# Side-chain swaps in a nanobody designed against antibiotic biosynthesis monooxygenase

The target is antibiotic biosynthesis monooxygenase from Bacillaceae.

Target sequence: MITINAIIKAKQGQEQALFEEMKKAVEPSQSEEGCMEYTLHRSLDDEGTFVFYETWKDETALKAHIESDHYQAYRKATADLTDSRTVHKLQKV

Starting nanobody, numbered sequentially along its chain: DVQLQASGGGSVQAGGSLRLSCVASQNVSSFLIIGWYRQVPGSQRERVALIFRDDIDYAGSVEGRFTISRDNAKNSIYLQMNNLKPEDSAVYYCRAEGFNIYWGQGTQVTVSS

Modelled complex:
């Protein structure tokens, strides 16, 4: 079981646009067989910071997600909206 | 832990050419998105050219004049800049994206009329 924390900061002025594109990835990702959780969070302290909190069955499920059309569409659509991405790949202890 | 080293900037007269290079500390084929951005003082970094898998996307202001490419054997990303104009003057940054976003330190391009 693999936990992903993807912390994504919008370019100044692109906060709503980034949020809308990230939202499009939620439902398709939740429908993947190996997806155990996929939720979008907005920072309470920083309007332009968003987090995907994800749980995947195993590495194969995570790889299938990364290779999916909806993941790649979201990455392409957000490339010019995003100032930074910090992704933590975690194991529950 | 990924490092990008940009080079190739300089001064050139309008109509001239420059080639920017960016050497990555890891295999450039491992990134989902690679490209070049530029920044003038007081503005945010703006897209110049990106490679997303087999798709290449140029800013309208540079299309037809600039060509982005990569050489996986040399872990390098290039920007060939032809027919340079004074408005192309900026600090140029290479950018790579996998899970994270990585930036080079930038290289100055100055185009005089």
């Amino acid at each position: 079981m693999i936990t992903i924390n993807a912390i994504i900061k919008a370019k100044q002025g692109q906060e709503q646009a980034l949020f809308e594109e990230m939202k499009k990835a939620v439902e398709p990702s939740q429908s993947e067989e190996g997806c155990m959780e996929y939720t979008l969070h907005r920072s309470l302290d920083d309007e332009g910071t968003f987090v995907f909190y994800e749980t995947w069955k195993d590495e194969t499920a995570l790889k299938a997600h990364i290779e999916s059309d909806h993941y790649q569409a979201y990455r392409k659509a957000t490339a010019d909206l995003t100032d930074s991405r910090t992704v933590h790949k975690l194991q529950k202890v | 832990d990924v490092q990008l080293q940009a080079s190739g900037g300089g001064s050139v007269q309008a109509g001239g050419s420059l080639r920017l290079s960016c050497v990555a500390s890891q295999n450039v084929s491992s990134f989902l998105i690679i490209g070049w951005y530029r920044q003038v003082p007081g503005s945010q970094r703006e897209r110049v050219a990106l490679i997303f898998r087999d798709d290449i996307d140029y800013a309208g202001s540079v299309e037809g004049r600039f060509t982005i490419s990569r050489d996986n054997a040399k872990n390098s990303i290039y920007l060939q800049m032809n027919n340079l104009k004074p408005e192309d003057s900026a600090v140029y940054y290479c950018r790579a994206e996998g899970f994270n976003i990585y930036w080079g330190q930038g290289t100055q391009v100055t185009v005089s009329s």

All structures and binding effects described here are computed, and confirming them would take experiments.

Variant 1. F99W enlarges an aromatic side chain in the binder's CDR3. F99 packs against target I66 and V87, and its backbone hydrogen-bonds to target R85. The takeaway for F99W is that predicted binding holds steady. W99 keeps the V87 and R85 contacts but trades I66 for target L62, while binder R45 loses a backbone hydrogen bond to target K11. The site seems to accommodate the larger ring without rewarding it, and the starting design remains the incumbent.

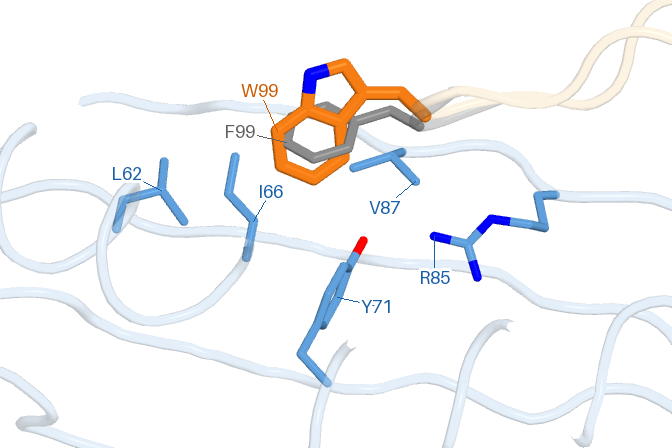
F99W is shown with target L62, I66, Y71, R85 and V87, with the old side chain in gray, the new one in orange and target residues in blue. In every panel, a dashed line is a polar contact in that particular model; some don't hold up in repeat predictions, and the text doesn't count them.

Variant 2. R53L replaces a CDR2 arginine that hydrogen-bonds to and packs against Q72, on a target helix. When R53L is introduced, the complex is predicted to be far weaker. The variant has no reliable binding pose, so its contacts cannot be read. Leucine's side chain cannot form hydrogen bonds, which suggests that Q72 needs a polar partner here. R53 stays.

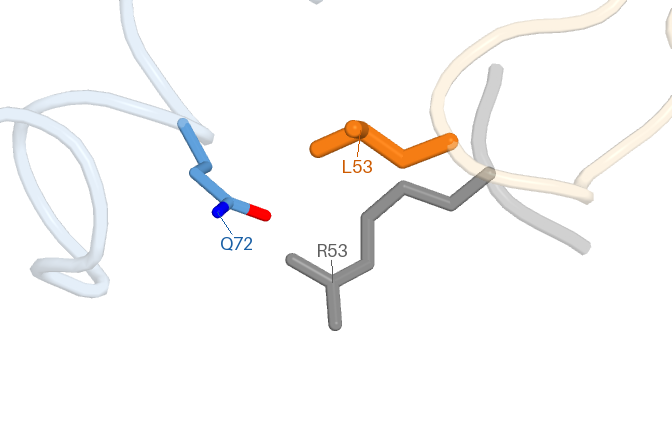
R53L is shown near target Q72, with the variant superimposed on the earlier design's pose.

Variant 3. F99Y adds a hydroxyl to the binder ring that lies against target I66 and V87. If F99Y is made, the binder is expected to bind the target worse. Y99 makes the same contacts as phenylalanine, including the backbone bond to R85, so these do not explain the decline. One possibility is that the hydroxyl sheds water in a hydrophobic spot without finding a new partner. The swap is dropped.

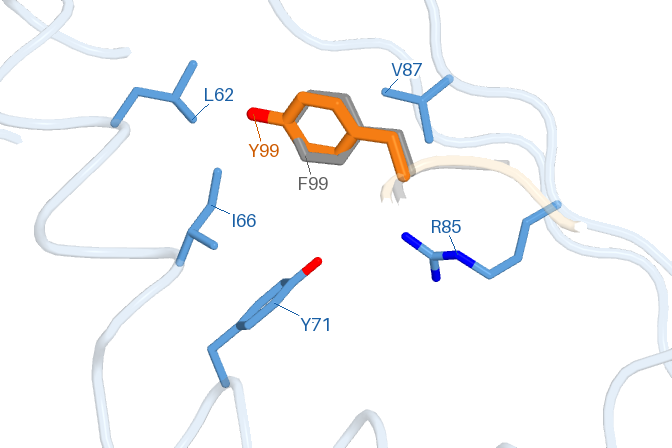
F99Y is shown with target L62, I66, Y71, R85 and V87.

Variant 4. L50F changes a CDR2 leucine that only grazes target A79. Following L50F, the binder is predicted to hold the target about as tightly as the incumbent does. F50 brushes target D80 instead. The ring apparently fits but reaches too little of the target to add useful packing, and L50 is retained.

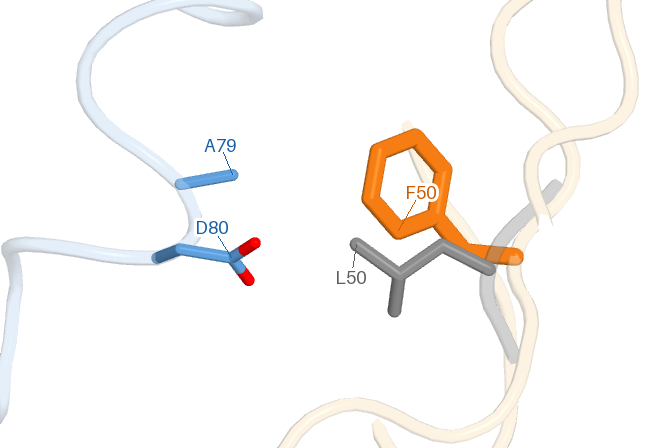
L50F is shown with target A79 and D80.

Variant 5. R95Q shortens and neutralizes a CDR3 side chain that hydrogen-bonds to the backbone of target A79. For the R95Q variant, predicted binding deteriorates sharply, and no dependable pose emerges. Glutamine can also donate hydrogen bonds, so arginine's reach or positive charge probably matters at this spot, close to the acidic target D80. The incumbent keeps R95.

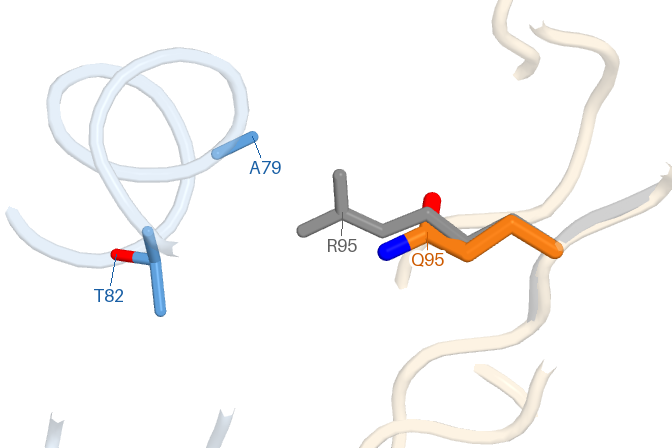
R95Q is shown near target A79 and T82, with the variant superimposed on the earlier design's pose.

Variant 6. E97L puts a hydrophobic residue in place of the CDR3 glutamate that forms a salt bridge with target R75. In the prediction, the E97L mutant looks like a large step backward. Its position on the target becomes uncertain. Leucine cannot balance the charge of R75, so the salt bridge is plausibly an anchor for the complex. E97 stays.

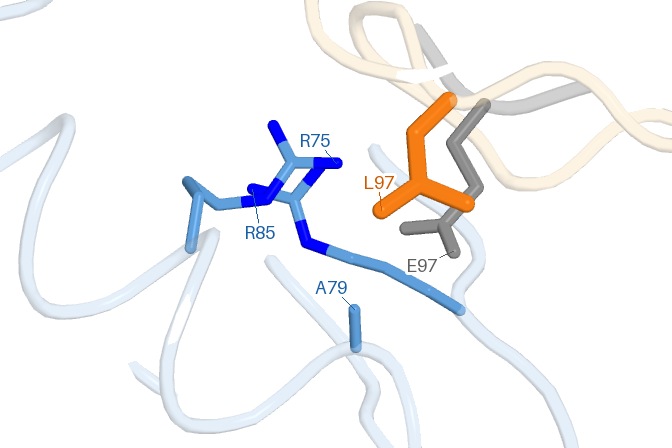
E97L is shown with target R75, A79 and R85.

Variant 7. L50V shortens the binder leucine that lightly touches target A79. The takeaway for L50V is that computed binding deteriorates. V50 has no persistent contact with the target. Elsewhere, binder Q44 and R45 lose their hydrogen bonds to target Q12 and K11, and binder F52 no longer packs against target R75. Since phenylalanine is tolerated, a large hydrophobic residue at position 50 may support the surrounding binding surface. The swap is discarded.

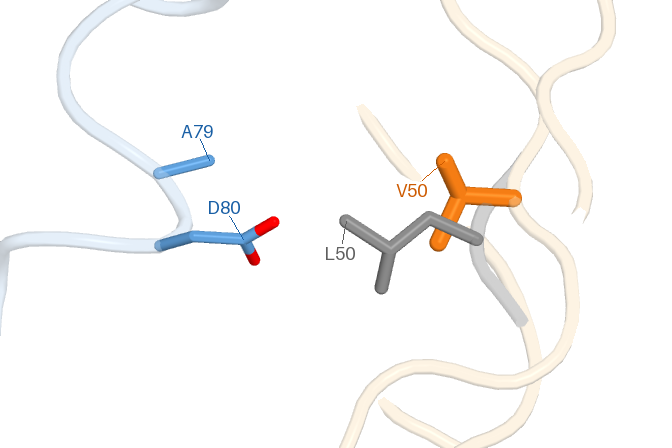
L50V is shown with target A79 and D80.

Variant 8. R53K exchanges one long, positive side chain for another where the binder hydrogen-bonds to and packs against target Q72. When R53K is introduced, the modelled complex is tighter. K53 preserves both interactions. Taken with the leucine result, this points to a need for a long hydrogen-bond donor, although the contacts do not reveal why lysine outperforms arginine. This variant becomes the incumbent.

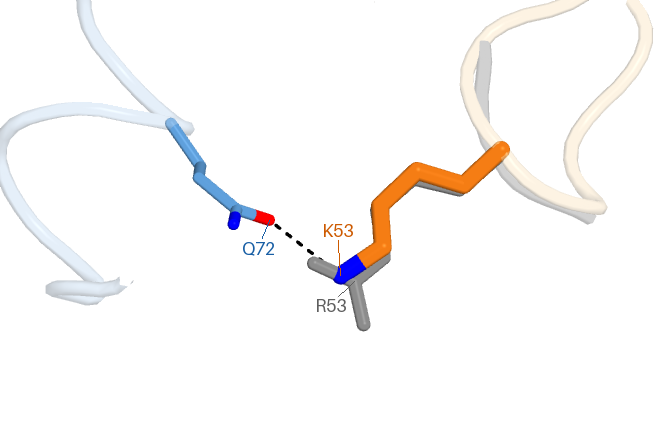
R53K is shown with target Q72.

Variant 9. G98E adds an acidic side chain to a CDR3 glycine whose backbone hydrogen-bonds to target R75. If G98E is made, the binder is expected to bind about equally well. E98 keeps the backbone bond and gains no contact through its side chain. The loop apparently does not depend on glycine's flexibility here, but with no predicted benefit the incumbent retains G98.

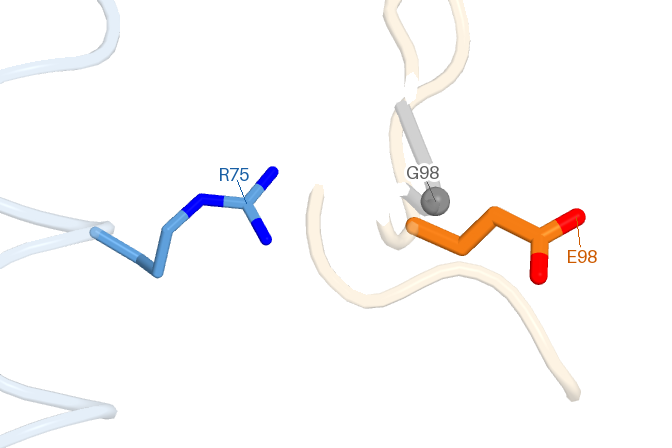
G98E is shown with target R75.

Variant 10. F99L replaces the binder ring that packs against target I66 and V87 with a smaller, aliphatic group. Following F99L, the binder is predicted to bind the target more tightly. L99 touches the same residues and keeps the backbone bond to R85. Its branched shape may fit better between the helix bearing I66 and the strand bearing V87. Size alone is not the explanation, because tryptophan is tolerated. L99 joins K53 in the new incumbent.

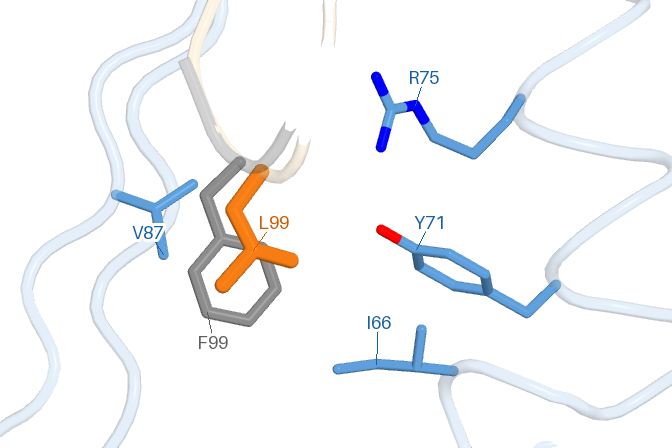
F99L is shown with target I66, Y71, R75 and V87.

Variant 11. L50D places a negative charge where the binder's leucine just reaches target A79. For the L50D variant, binding is predicted to deteriorate. D50 makes no lasting contact with the target. Like valine, aspartate may be too small to support its neighbors, and its charge may also be unwelcome near target D80. L50 stays.

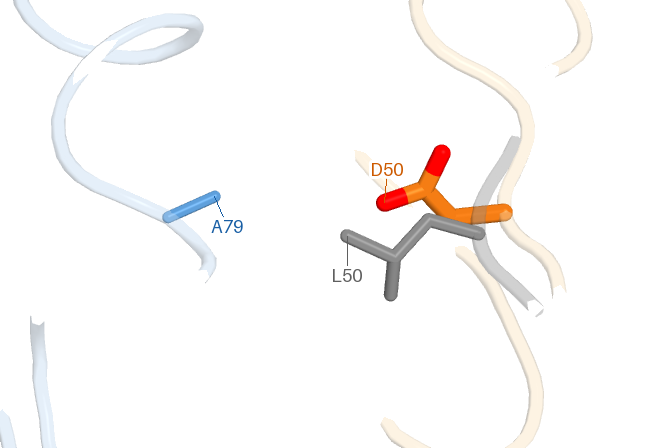
L50D is shown with target A79.

Variant 12. G98D introduces a short acidic side chain at the glycine whose backbone bonds to target R75. By the computed estimate, the G98D mutant looks like an improvement. D98 keeps that bond, and elsewhere binder E46 gains a salt bridge with target K11. The new side chain has no contact of its own, so its effect is probably indirect, perhaps a steadier CDR3 conformation. The longer glutamate gives no such gain, though it is tested with F99 rather than L99 beside it. D98 is carried forward.

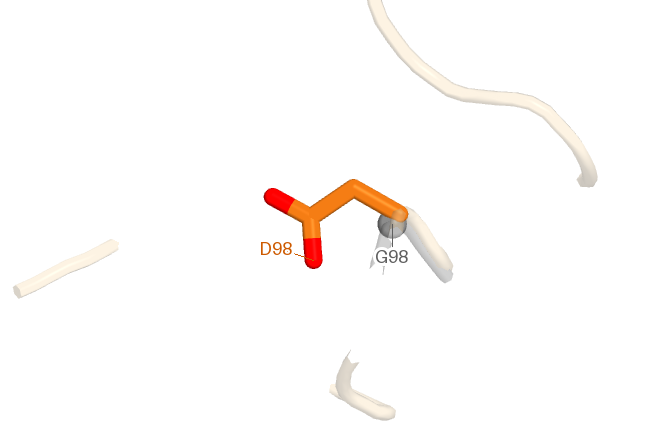
G98D is shown alone, with no target residue close enough to be drawn.

Variant 13. L99F restores the original phenylalanine, now next to D98, in place of the leucine that packs against target I66 and V87. The takeaway for L99F is that predicted binding declines. F99 makes the same local contacts, but the salt bridge between binder E46 and target K11 disappears. Leucine is thus favored with either glycine or aspartate at position 98, consistent with a subtle advantage in fit. The incumbent keeps L99.

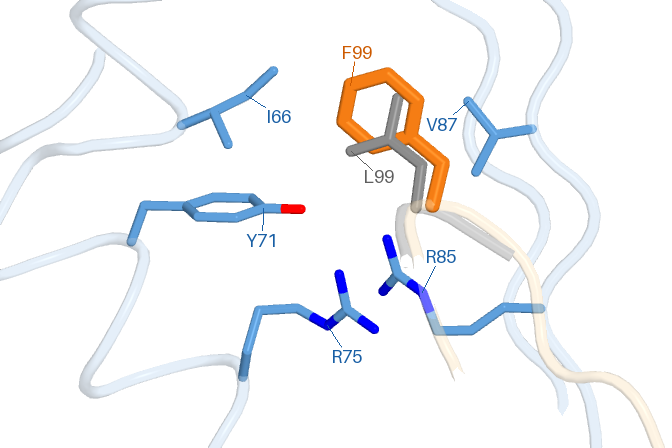
L99F is shown with target I66, Y71, R75, R85 and V87.

Variant 14. I101T gives the binder's CDR3 a smaller, polar residue. I101 packs against target T82, S84 and R85, and pairs backbone to backbone with R85. When I101T is introduced, the complex is predicted to be tighter. T101 keeps the backbone pairing and packs only against S84, but its hydroxyl adds a hydrogen bond to the R85 backbone. Threonine probably suits this polar strand edge because it retains isoleucine's strand-favoring branching while offering a polar group. Other contacts shift too. Binder I33 now packs against target A79, binder E97 against target R85, and binder Y37 bonds to target D80. Binder Q44 and F52 stop packing against target K11 and Q72, respectively, and binder R95 loses a bond to the target T82 backbone. T101 enters the incumbent.

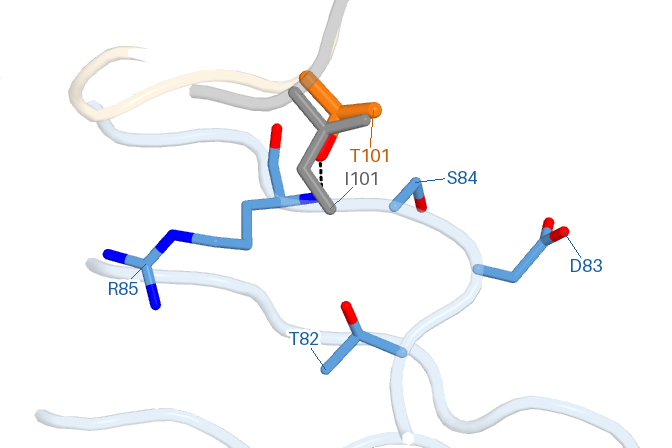
I101T is shown with target T82, D83, S84 and R85.

Variant 15. I33V trims the CDR1 isoleucine that packs against target A79. If I33V is made, the binder is expected to bind about as well as before. V33 still reaches A79, and binder R95 gains a hydrogen bond to target T82. Either branched hydrophobic residue seems sufficient to cover the small alanine, and I33 is retained.

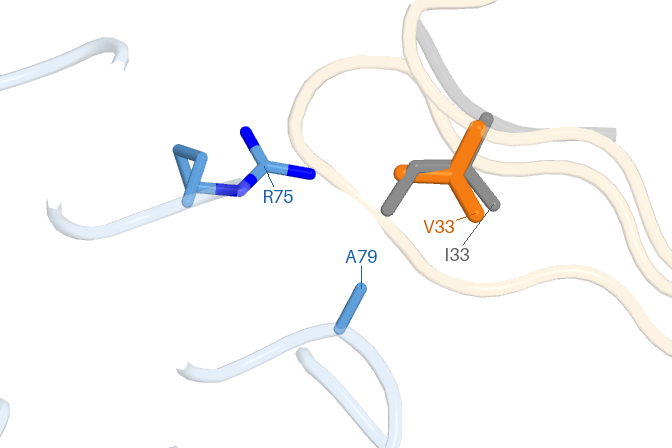
I33V is shown with target R75 and A79.

Variant 16. D55E lengthens the CDR2 aspartate that forms a salt bridge with target K76. Following D55E, predicted binding is about as tight as the incumbent's. E55 maintains the bridge, probably because the flexible lysine can meet an acid of either length. D55 stays.

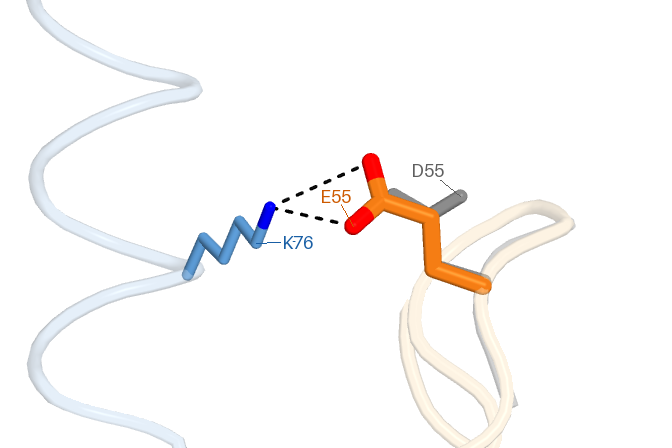
D55E is shown with target K76.

The best design overall is R53K/G98D/F99L/I101T, which is predicted to bind far better than the starting nanobody and has a confidently modelled interface.

Final sequence: DVQLQASGGGSVQAGGSLRLSCVASQNVSSFLIIGWYRQVPGSQRERVALIFKDDIDYAGSVEGRFTISRDNAKNSIYLQMNNLKPEDSAVYYCRAEDLNTYWGQGTQVTVSS

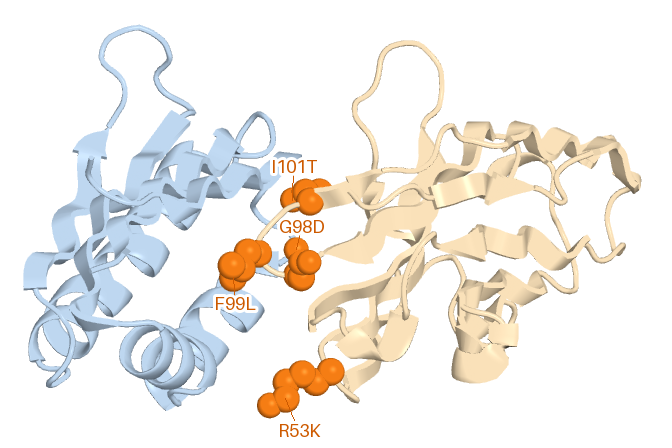
The whole final complex is shown with the target in pale blue, the binder in pale orange and the side chains that differ from the start as orange spheres.

The predictions favor a binder that meets the target's helix from Q72 to A79 with matched polar groups. On the binder, that means a long donor at 53 for Q72, with lysine preferred, glutamate at 97 for R75, either acid at 55 for K76, and arginine at 95 for the A79 backbone. Binder L32, I33 and F52 supply packing along the same helix.

At the target's strand, the predictions favor CDR3 hydrogen bonds to R85 and V87, with leucine at 99 against I66 and V87, threonine at 101 beside R85, and aspartate at 98 in an apparently supporting role. Framework residues extend the modelled interface, although none is varied here: binder Y37 and R47 meet target D80, binder R45 and W103 meet target D83, and binder Q44 meets target Q12.

The largest predicted losses come from leucine at 53 or 97 and glutamine at 95. The predictions also disfavor tyrosine at 99, and valine or aspartate at 50, where a large hydrophobic side chain seems to matter despite making little contact with the target.